Mutational analysis of a minibinder against a DUF1795 domain-containing protein

The target was a DUF1795 domain-containing protein from Verrucomicrobiae.

Target sequence: MLRIKPRKGFLPDTQAGSVEGRFLGGKLYEVTVHYSDPEASAQMMDGRFEELRRQITAEQGKLTNNLQQRTVTDQFATKTRSFHREPVKGLFILLAFTEVEDLLRNKRDSKFSLIYRNDNMKEQILQALASPGK

Starting binder sequence: MNFKKYYEPLRQVLYIIIRLLSKSKKDIIDIDFKDKGDYLEVTITIKDKNGKIRPYPFDVYDEGDKPGTIKFDFPKSNN

Co-folded model of the target and the binder:
Amino acid sequence: MLRIKPRKGFLPDTQAGSVEGRFLGGKLYEVTVHYSDPEASAQMMDGRFEELRRQITAEQGKLTNNLQQRTVTDQFATKTRSFHREPVKGLFILLAFTEVEDLLRNKRDSKFSLIYRNDNMKEQILQALASPGK
Amino acid sequence: MNFKKYYEPLRQVLYIIIRLLSKSKKDIIDIDFKDKGDYLEVTITIKDKNGKIRPYPFDVYDEGDKPGTIKFDFPKSNN
Repeated sequence: MLRIKPRKGFLPDTQAGSVEGRFLGGKLYEVTVHYSDPEASAQMMDGRFEELRRQITAEQGKLTNNLQQRTVTDQFATKTRSFHREPVKGLFILLAFTEVEDLLRNKRDSKFSLIYRNDNMKEQILQALASPGK
Repeated sequence: MNFKKYYEPLRQVLYIIIRLLSKSKKDIIDIDFKDKGDYLEVTITIKDKNGKIRPYPFDVYDEGDKPGTIKFDFPKSNN
């Protein structure tokens, strides 16, 4: 993994916490934008998520609401709500809000992610993993 | 480490950061790469909405894991 670190000075005017770009054969096939803020309340994070969802809806069209997912382990309870759309063939958008409860420390954290994925590259990746020697 | 193969991937991620994720409109004028051996120095020259042109330095490190991944962590504002 290459990590880009800014020196002092320029700060992008965004609420994003980080961005990841994933490449296969030099071609970008996935972008994930992570939104987290340890100083923000769950209510503030929910408001930021709904604002981002509204902006994407205006630019790309109505997002499909997915079934809510819950995962519980001995240490963590995770609840995820998400929305998706394929605005053009081969481009997939996923917007997901996750609440994580640390059951041992009785702490809650909220974060969300915006994922853009080129589904045409997904098939090439799956074929490469299934076909050893190529 | 040979950073040259990552110049085009780095341009794409930096384009996303500056052009697509920023609330205010910014234009990228130039991206310059200087290989320092242990890290890559990247200088981005940006024109803001008021026409002001400024250089911004970034450092790129190879962390040795997750091949084909480029990550940027946004610094927190104190405002």

All structures were computed, and every statement about binding rests on a prediction rather than a measurement.

1. The Glu41→Gln mutation altered a residue in the binder's second strand that lay against target Arg7 and formed a salt bridge with it. Predicted affinity was essentially unchanged, and the starting sequence remained the working design. The neutral glutamine only grazed Arg7. The salt bridge appeared dispensable, perhaps because binder Asp59 also paired with that arginine.

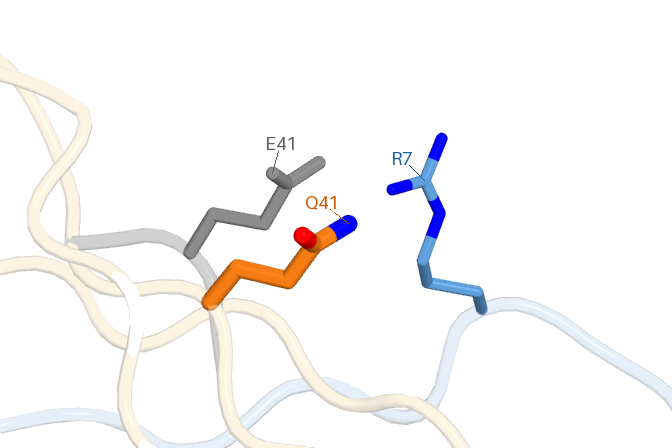
Glu41→Gln beside target Arg7, with the old side chain in gray, the new one in orange and target residues in blue. Here and below, any dashes link polar atoms that lie close in one sampled model; the discussion ignores those that don't recur across predictions.

2. Tyr56→Arg/Phe72→Ile replaced two binder aromatics. Tyr56, in the third strand, had contacted target Gly9 and Phe10, while Phe72, in the fourth, had rested on target Ile4 and Pro6 and shared a backbone hydrogen bond with Val19. The pair left predicted affinity about level and was not adopted. Arg56 still reached target Phe10, and Ile72 preserved the old contacts while also packing against Val19, suggesting that neither ring was essential.

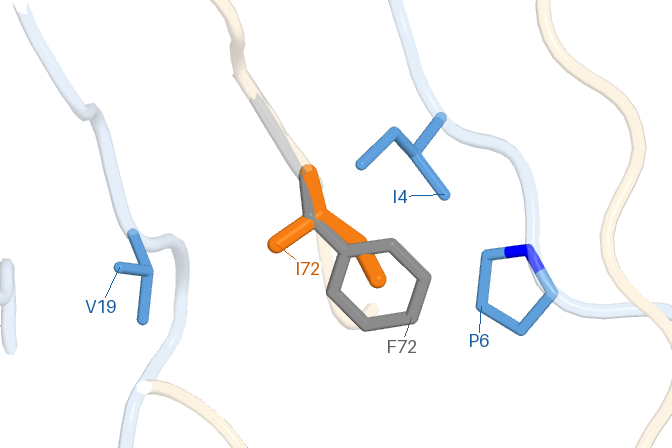
Phe72→Ile with target Ile4, Pro6 and Val19.

3. Leu14→Lys/Asp65→Tyr changed a binder helix residue that touched target Ile4 and a loop residue whose backbone bonded to target Met1. Predicted affinity decreased sharply, and the variant was discarded. No reliable binding arrangement emerged. Placing a charged lysine against a hydrophobic patch was a plausible cause, but the two mutations were not separated.

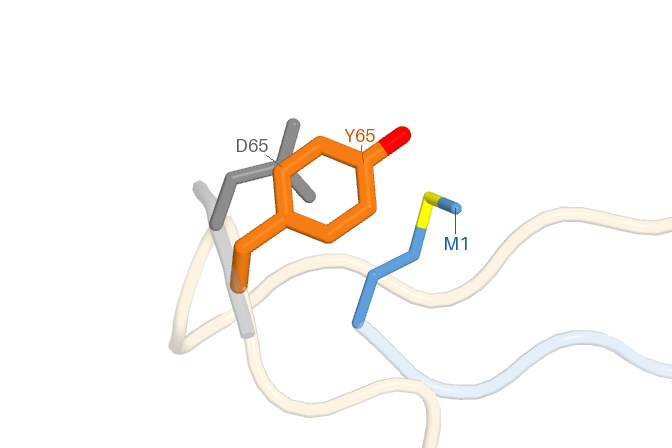
Asp65→Tyr and target Met1.

4. Phe72→Ile was tested alone, removing the binder ring that sat on target Ile4 and Pro6. There was no appreciable change in predicted affinity, so Phe72 stayed. Isoleucine again covered both residues, added packing on target Val19 and kept the backbone bond to it. A branched aliphatic side chain seemed to serve this nonpolar site as well as an aromatic one.

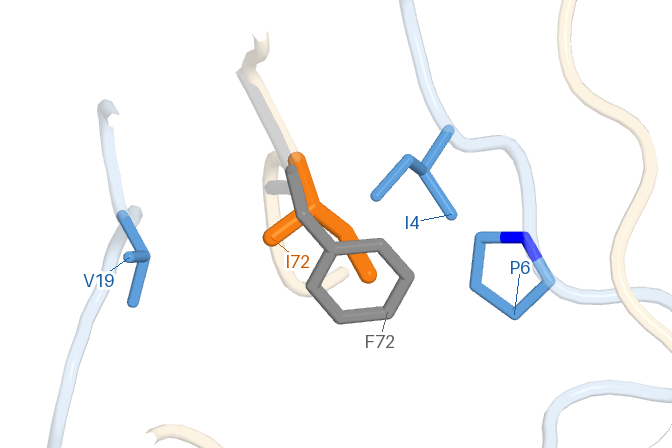
The single mutation Phe72→Ile near target Ile4, Pro6 and Val19.

5. Gly68→Ile added a side chain just before the binder's fourth strand, where glycine had made a backbone hydrogen bond with target Phe23. Predicted affinity decreased, and glycine was retained. Ile68 kept the bond and packed on Phe23, but binder Asp65 lost its backbone bond to target Met1. The loop may have needed a conformation that glycine adopts more easily than other residues.

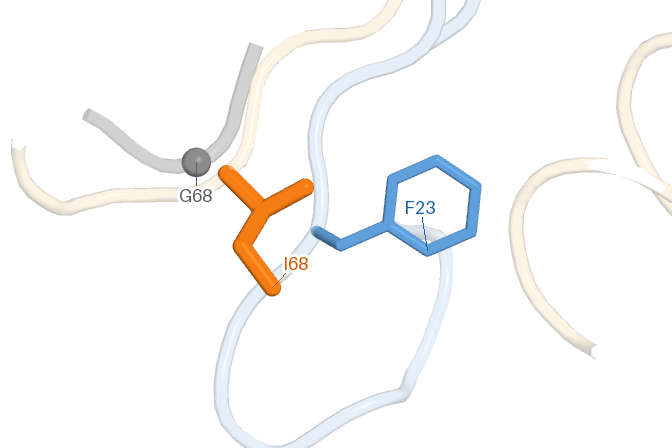
Gly68→Ile next to target Phe23.

6. Leu10→Phe enlarged a binder helix residue that contacted target Ile4. The result was a decrease in predicted affinity, and the mutation was dropped. The ring reached target Leu2 as well as Ile4, yet binder Leu21 lost a hydrogen bond to target Thr14 and binder Phe58 no longer touched target Lys5. The extra bulk may have disturbed the fit of its surroundings.

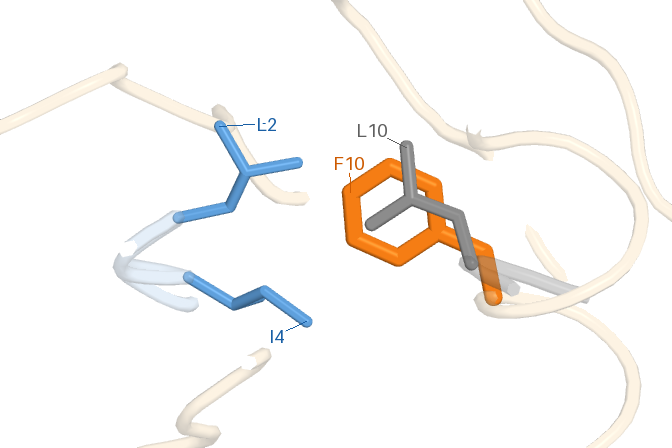
Leu10→Phe with target Leu2 and Ile4.

7. Ile70→Asn made a residue in the binder's fourth strand polar. The isoleucine had nestled among target Leu2, Ile4 and Phe23, with a backbone bond to Gly21. Predicted affinity decreased, leaving the working design as it was. The binder moved on the target, Asn70 met target Leu129 instead, and the helix lost contacts with target Phe23 and Val31. An amide probably could not replace the hydrophobic anchor that helped position this strand.

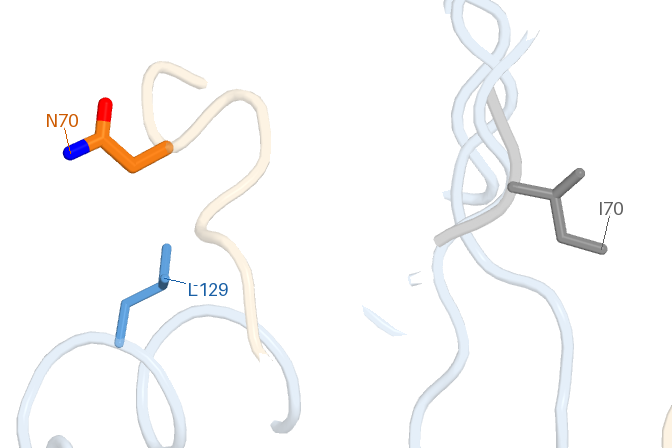
Ile70→Asn and target Leu129, with the old binder superimposed on the new pose.

8. Phe58→Glu introduced an acid into the binder's third strand, where the ring had lain across target Ile4, Lys5 and Pro6. A large decrease in predicted affinity ruled the variant out. The model gave no dependable placement of the binder. Glutamate presumably both removed nonpolar packing and brought a charge into a site where it would be costly to shed its water.

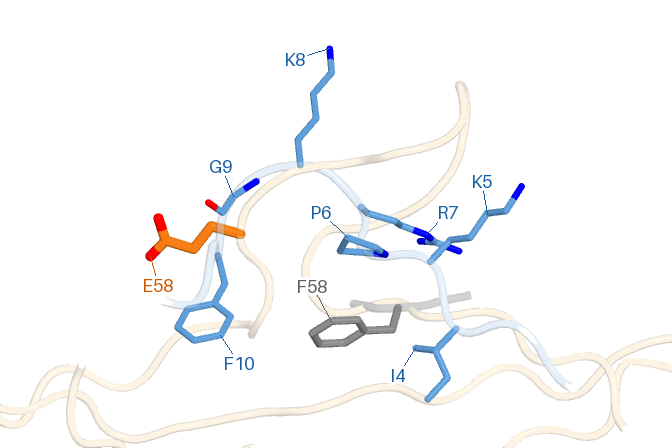
Phe58→Glu with target residues Ile4 through Phe10, the variant overlaid on the earlier design's pose.

9. Pro57→Tyr/Tyr61→Gln changed two residues in the binder's third strand. Pro57 had packed against target Arg7 and bonded to its backbone, whereas Tyr61 had touched target Lys5 and bonded to the backbone of Arg3. Predicted affinity increased, and this variant became the working design. Both backbone bonds persisted, Tyr57 lay against Arg7, and Gln61 formed a hydrogen bond with Lys5. That bond may have helped, as may the removal of proline, which fits poorly in strands, but neither mutation was tested alone.

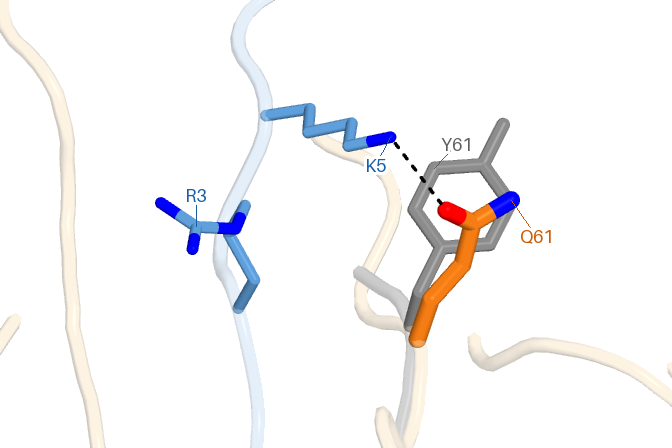
Tyr61→Gln beside target Arg3 and Lys5.

10. Glu41→Asn shortened and neutralized the binder side chain that still formed a salt bridge with target Arg7. Predicted affinity held roughly steady, and Glu41 was kept. Asparagine made only marginal contact, while binder Asp59 packed against the arginine. As with glutamine, the charge at this position appeared to contribute little.

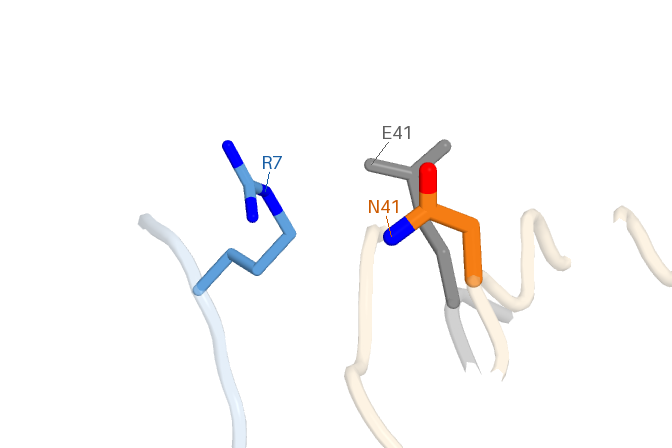
Glu41→Asn near target Arg7.

11. Phe74→Glu altered the loop after the binder's fourth strand. The ring had spread over target Pro12, Thr14 and the stretch from Ala16 to Val19, and its backbone had bonded to Gly17. Predicted affinity decreased greatly, and the mutation was rejected. Glu74 retained only the bond and contact with Gly17. The backbone pairing apparently could not compensate for the loss of broad side-chain packing.

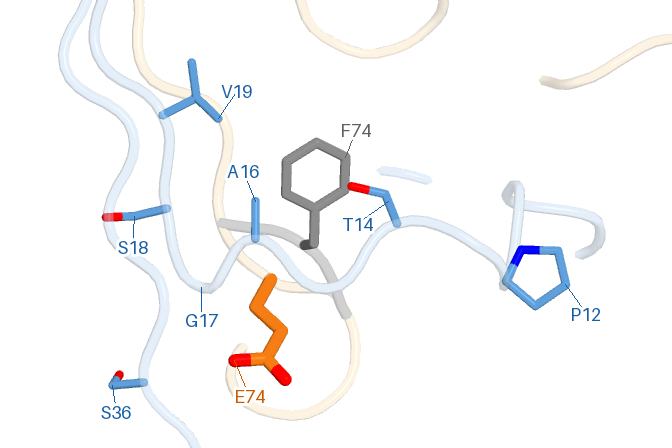
Phe74→Glu among target Pro12, Thr14, Ala16, Gly17, Ser18, Val19 and Ser36.

12. Ile18→Ala trimmed a binder helix residue that had touched target Phe10. An increase in predicted affinity followed, and the mutation joined Tyr57 and Gln61 in the working design. Ala18 had no consistent target contact. Elsewhere on the helix, Tyr6 gained target Phe23 and Pro9 gained target Gly26 and Leu28, while Val13 and Ile17 lost contacts. The smaller side chain may have let the helix settle differently, although the contacts alone did not explain the gain.

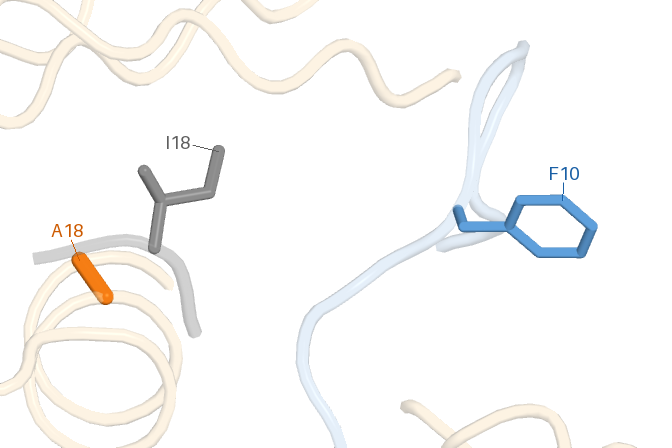
Ile18→Ala and target Phe10.

13. Lys5→Arg/Leu10→His changed two binder helix residues: Lys5 had just brushed target Gly26, and Leu10 now packed on target Leu2 and Ile4. Predicted affinity decreased, so neither was carried forward. Arg5 made no lasting contact, His10 touched only Leu2, and binder Tyr6 came away from target Leu2 and Phe23. A polar ring on this hydrophobic patch was the likelier cause, though it was not isolated.

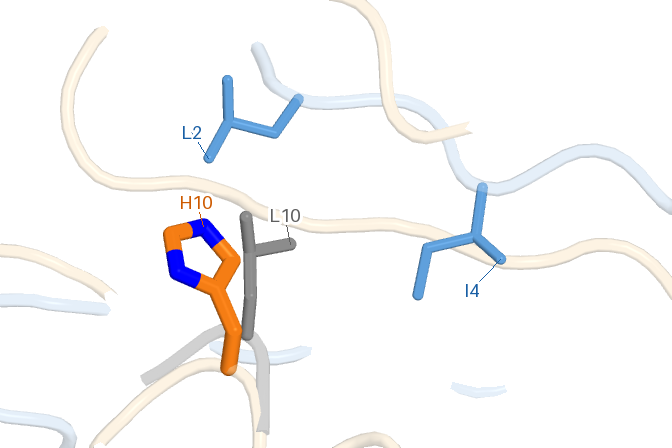
Leu10→His with target Leu2 and Ile4.

14. Asp62→Tyr/Phe74→Gln replaced a residue in the binder's third strand that touched target Leu2, along with the ring covering target Thr14 and Ala16 through Val19. The decrease in predicted affinity was large, and the variant was set aside. Tyr62 still contacted Leu2. Gln74 kept the backbone bond to target Gly17 but packed only there and on target Phe10. The resemblance to Phe74→Glu pointed to the missing ring, without excluding an effect of Tyr62.

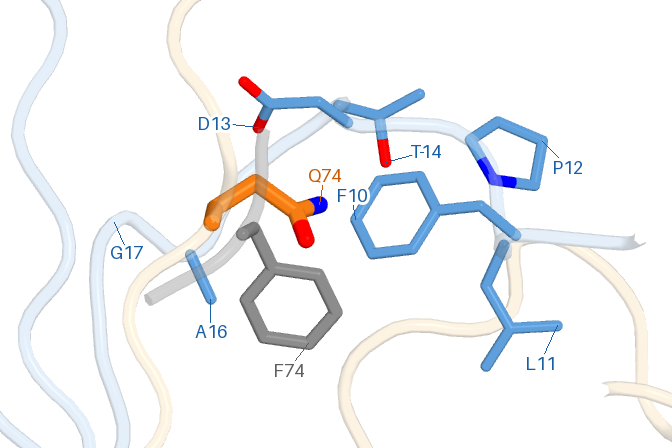
Phe74→Gln with target Phe10 through Thr14, Ala16 and Gly17.

15. Lys25→Ala/Phe33→Ile involved a binder loop residue that scarcely reached target Glu59 and a first-strand residue with no regular target contact. Predicted affinity remained about the same, and the working design was unaltered. Neither replacement engaged the target steadily, consistent with both positions lying outside the main interface.

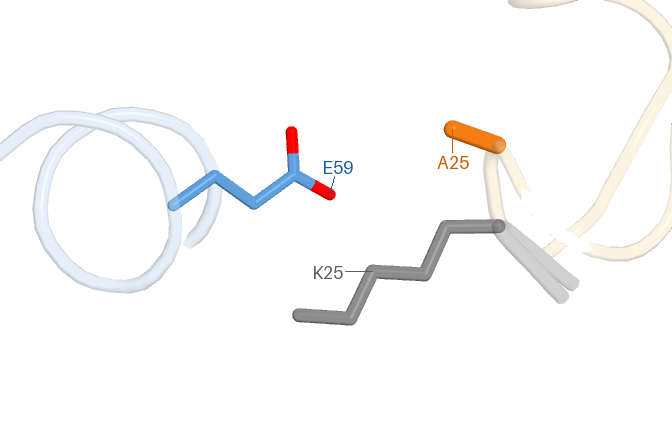
Lys25→Ala and target Glu59.

16. Gly68→Asp put an acidic side chain on the binder loop residue whose backbone bonded to target Phe23. This decreased predicted affinity and was not retained. Like isoleucine, aspartate kept that bond and touched Phe23, while the bond between binder Asp65 and target Met1 disappeared. The shared result with such different side chains suggested a constraint on loop geometry.

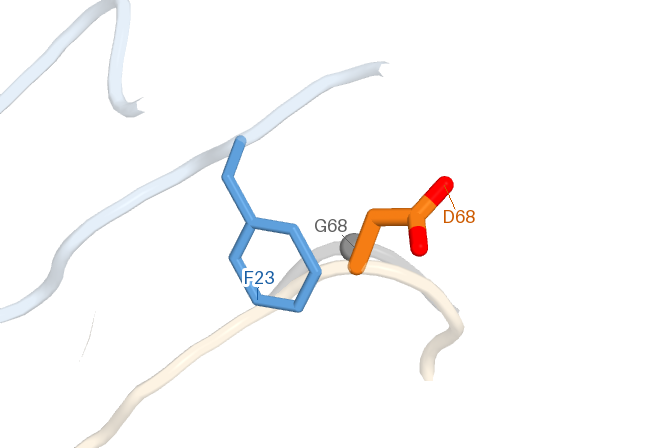
Gly68→Asp next to target Phe23.

17. Glu8→Leu/Phe58→Leu placed leucines in the binder's helix and third strand. Glu8 had skimmed target Gly26 and Lys27; Phe58 had packed on target Ile4, Lys5, Pro6 and Leu11, with a backbone hydrogen bond to Arg7. Little changed in predicted affinity, and the pair was not taken up. Leu8 remained peripheral, and Leu58 still covered Ile4 through Pro6, though it lost Leu11 and the bond to Arg7. Set against the glutamate variant, this suggested that position 58 needed hydrophobicity more than aromaticity.

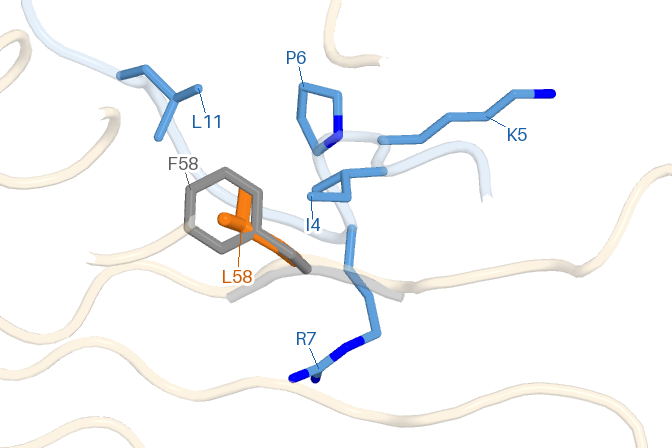
Phe58→Leu with target Ile4, Lys5, Pro6, Arg7 and Leu11.

18. Ile70→Pro/Phe74→Val changed the binder residue seated on target Leu2, Ile4 and Phe23 and the one spanning target Thr14 and Ala16 through Val19. Predicted affinity decreased steeply, and both mutations were abandoned. The binder shifted, leaving Pro70 without a stable contact and Val74 against target Phe92. Either could have contributed, since proline lacks the backbone NH used in strand pairing and valine offers far less surface than phenylalanine.

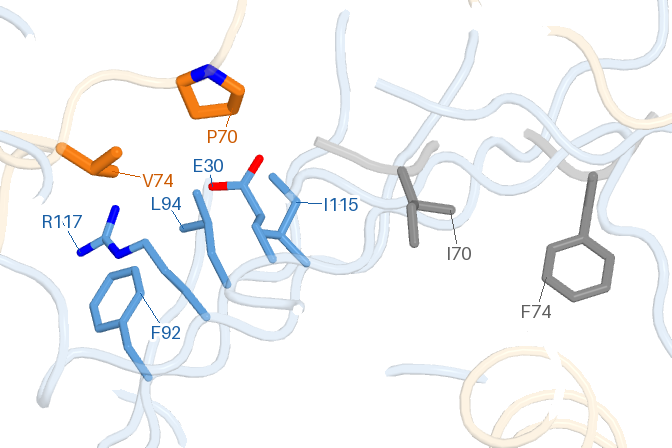
Ile70→Pro/Phe74→Val with target Glu30, Phe92, Leu94, Ile115 and Arg117, the old binder superimposed on the new pose.

19. Phe74→Leu exchanged the binder ring lying over target Thr14 and Ala16 through Val19 for an aliphatic side chain. Predicted affinity decreased by a wide margin, and Phe74 was kept. Leucine preserved the backbone bond to Gly17 and touched Ala16 through Ser18, but no longer reached Thr14 or Val19. Hydrophobicity alone seemed insufficient here, implying that the ring's size and flat shape mattered.

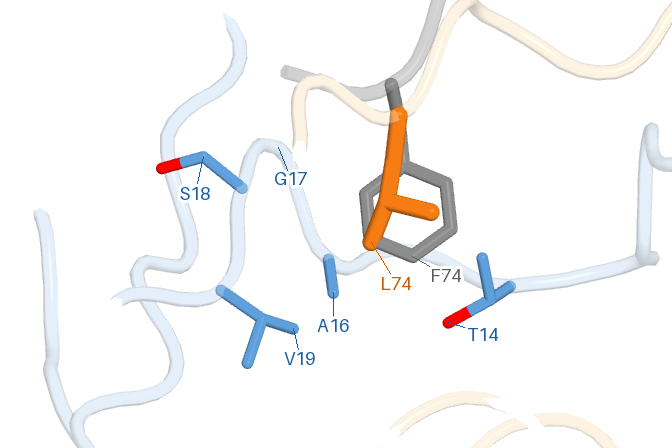
Phe74→Leu with target Thr14, Ala16, Gly17, Ser18 and Val19.

The best design overall was variant 12, carrying Ile18→Ala/Pro57→Tyr/Tyr61→Gln. Its predicted affinity was much higher than that of the starting binder, and its interface was modelled with confidence.

Final binder sequence: MNFKKYYEPLRQVLYIIARLLSKSKKDIIDIDFKDKGDYLEVTITIKDKNGKIRPYYFDVQDEGDKPGTIKFDFPKSNN

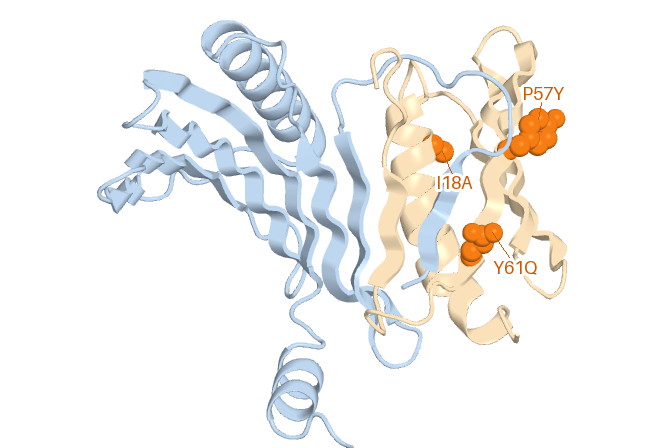
The final complex, with the target in pale blue, the binder in pale orange and side chains that differ from the start as orange spheres.

Taken together, the predictions favored a binder whose third and fourth strands paired through backbone hydrogen bonds with target Met1 to Arg7 and Gly17 to Phe23, while its helix covered the adjoining hydrophobic surface. They favored phenylalanine at binder position 74, over target Thr14 and Ala16 to Val19, and isoleucine at 70, among target Leu2, Ile4 and Phe23. Binder positions 58 and 72, both facing target Ile4, accepted aromatic or sizeable aliphatic side chains. Leucine was preferred at binder position 10, glycine at 68, a small alanine at 18, and tyrosine at 57 together with glutamine at 61. The salt bridge from binder Glu41 appeared optional. The predictions argued against polar or charged residues at 58, 70 and 74, and possibly 14, against rings at 10, against adding a side chain at 68, and against giving up the ring at 74, even for leucine.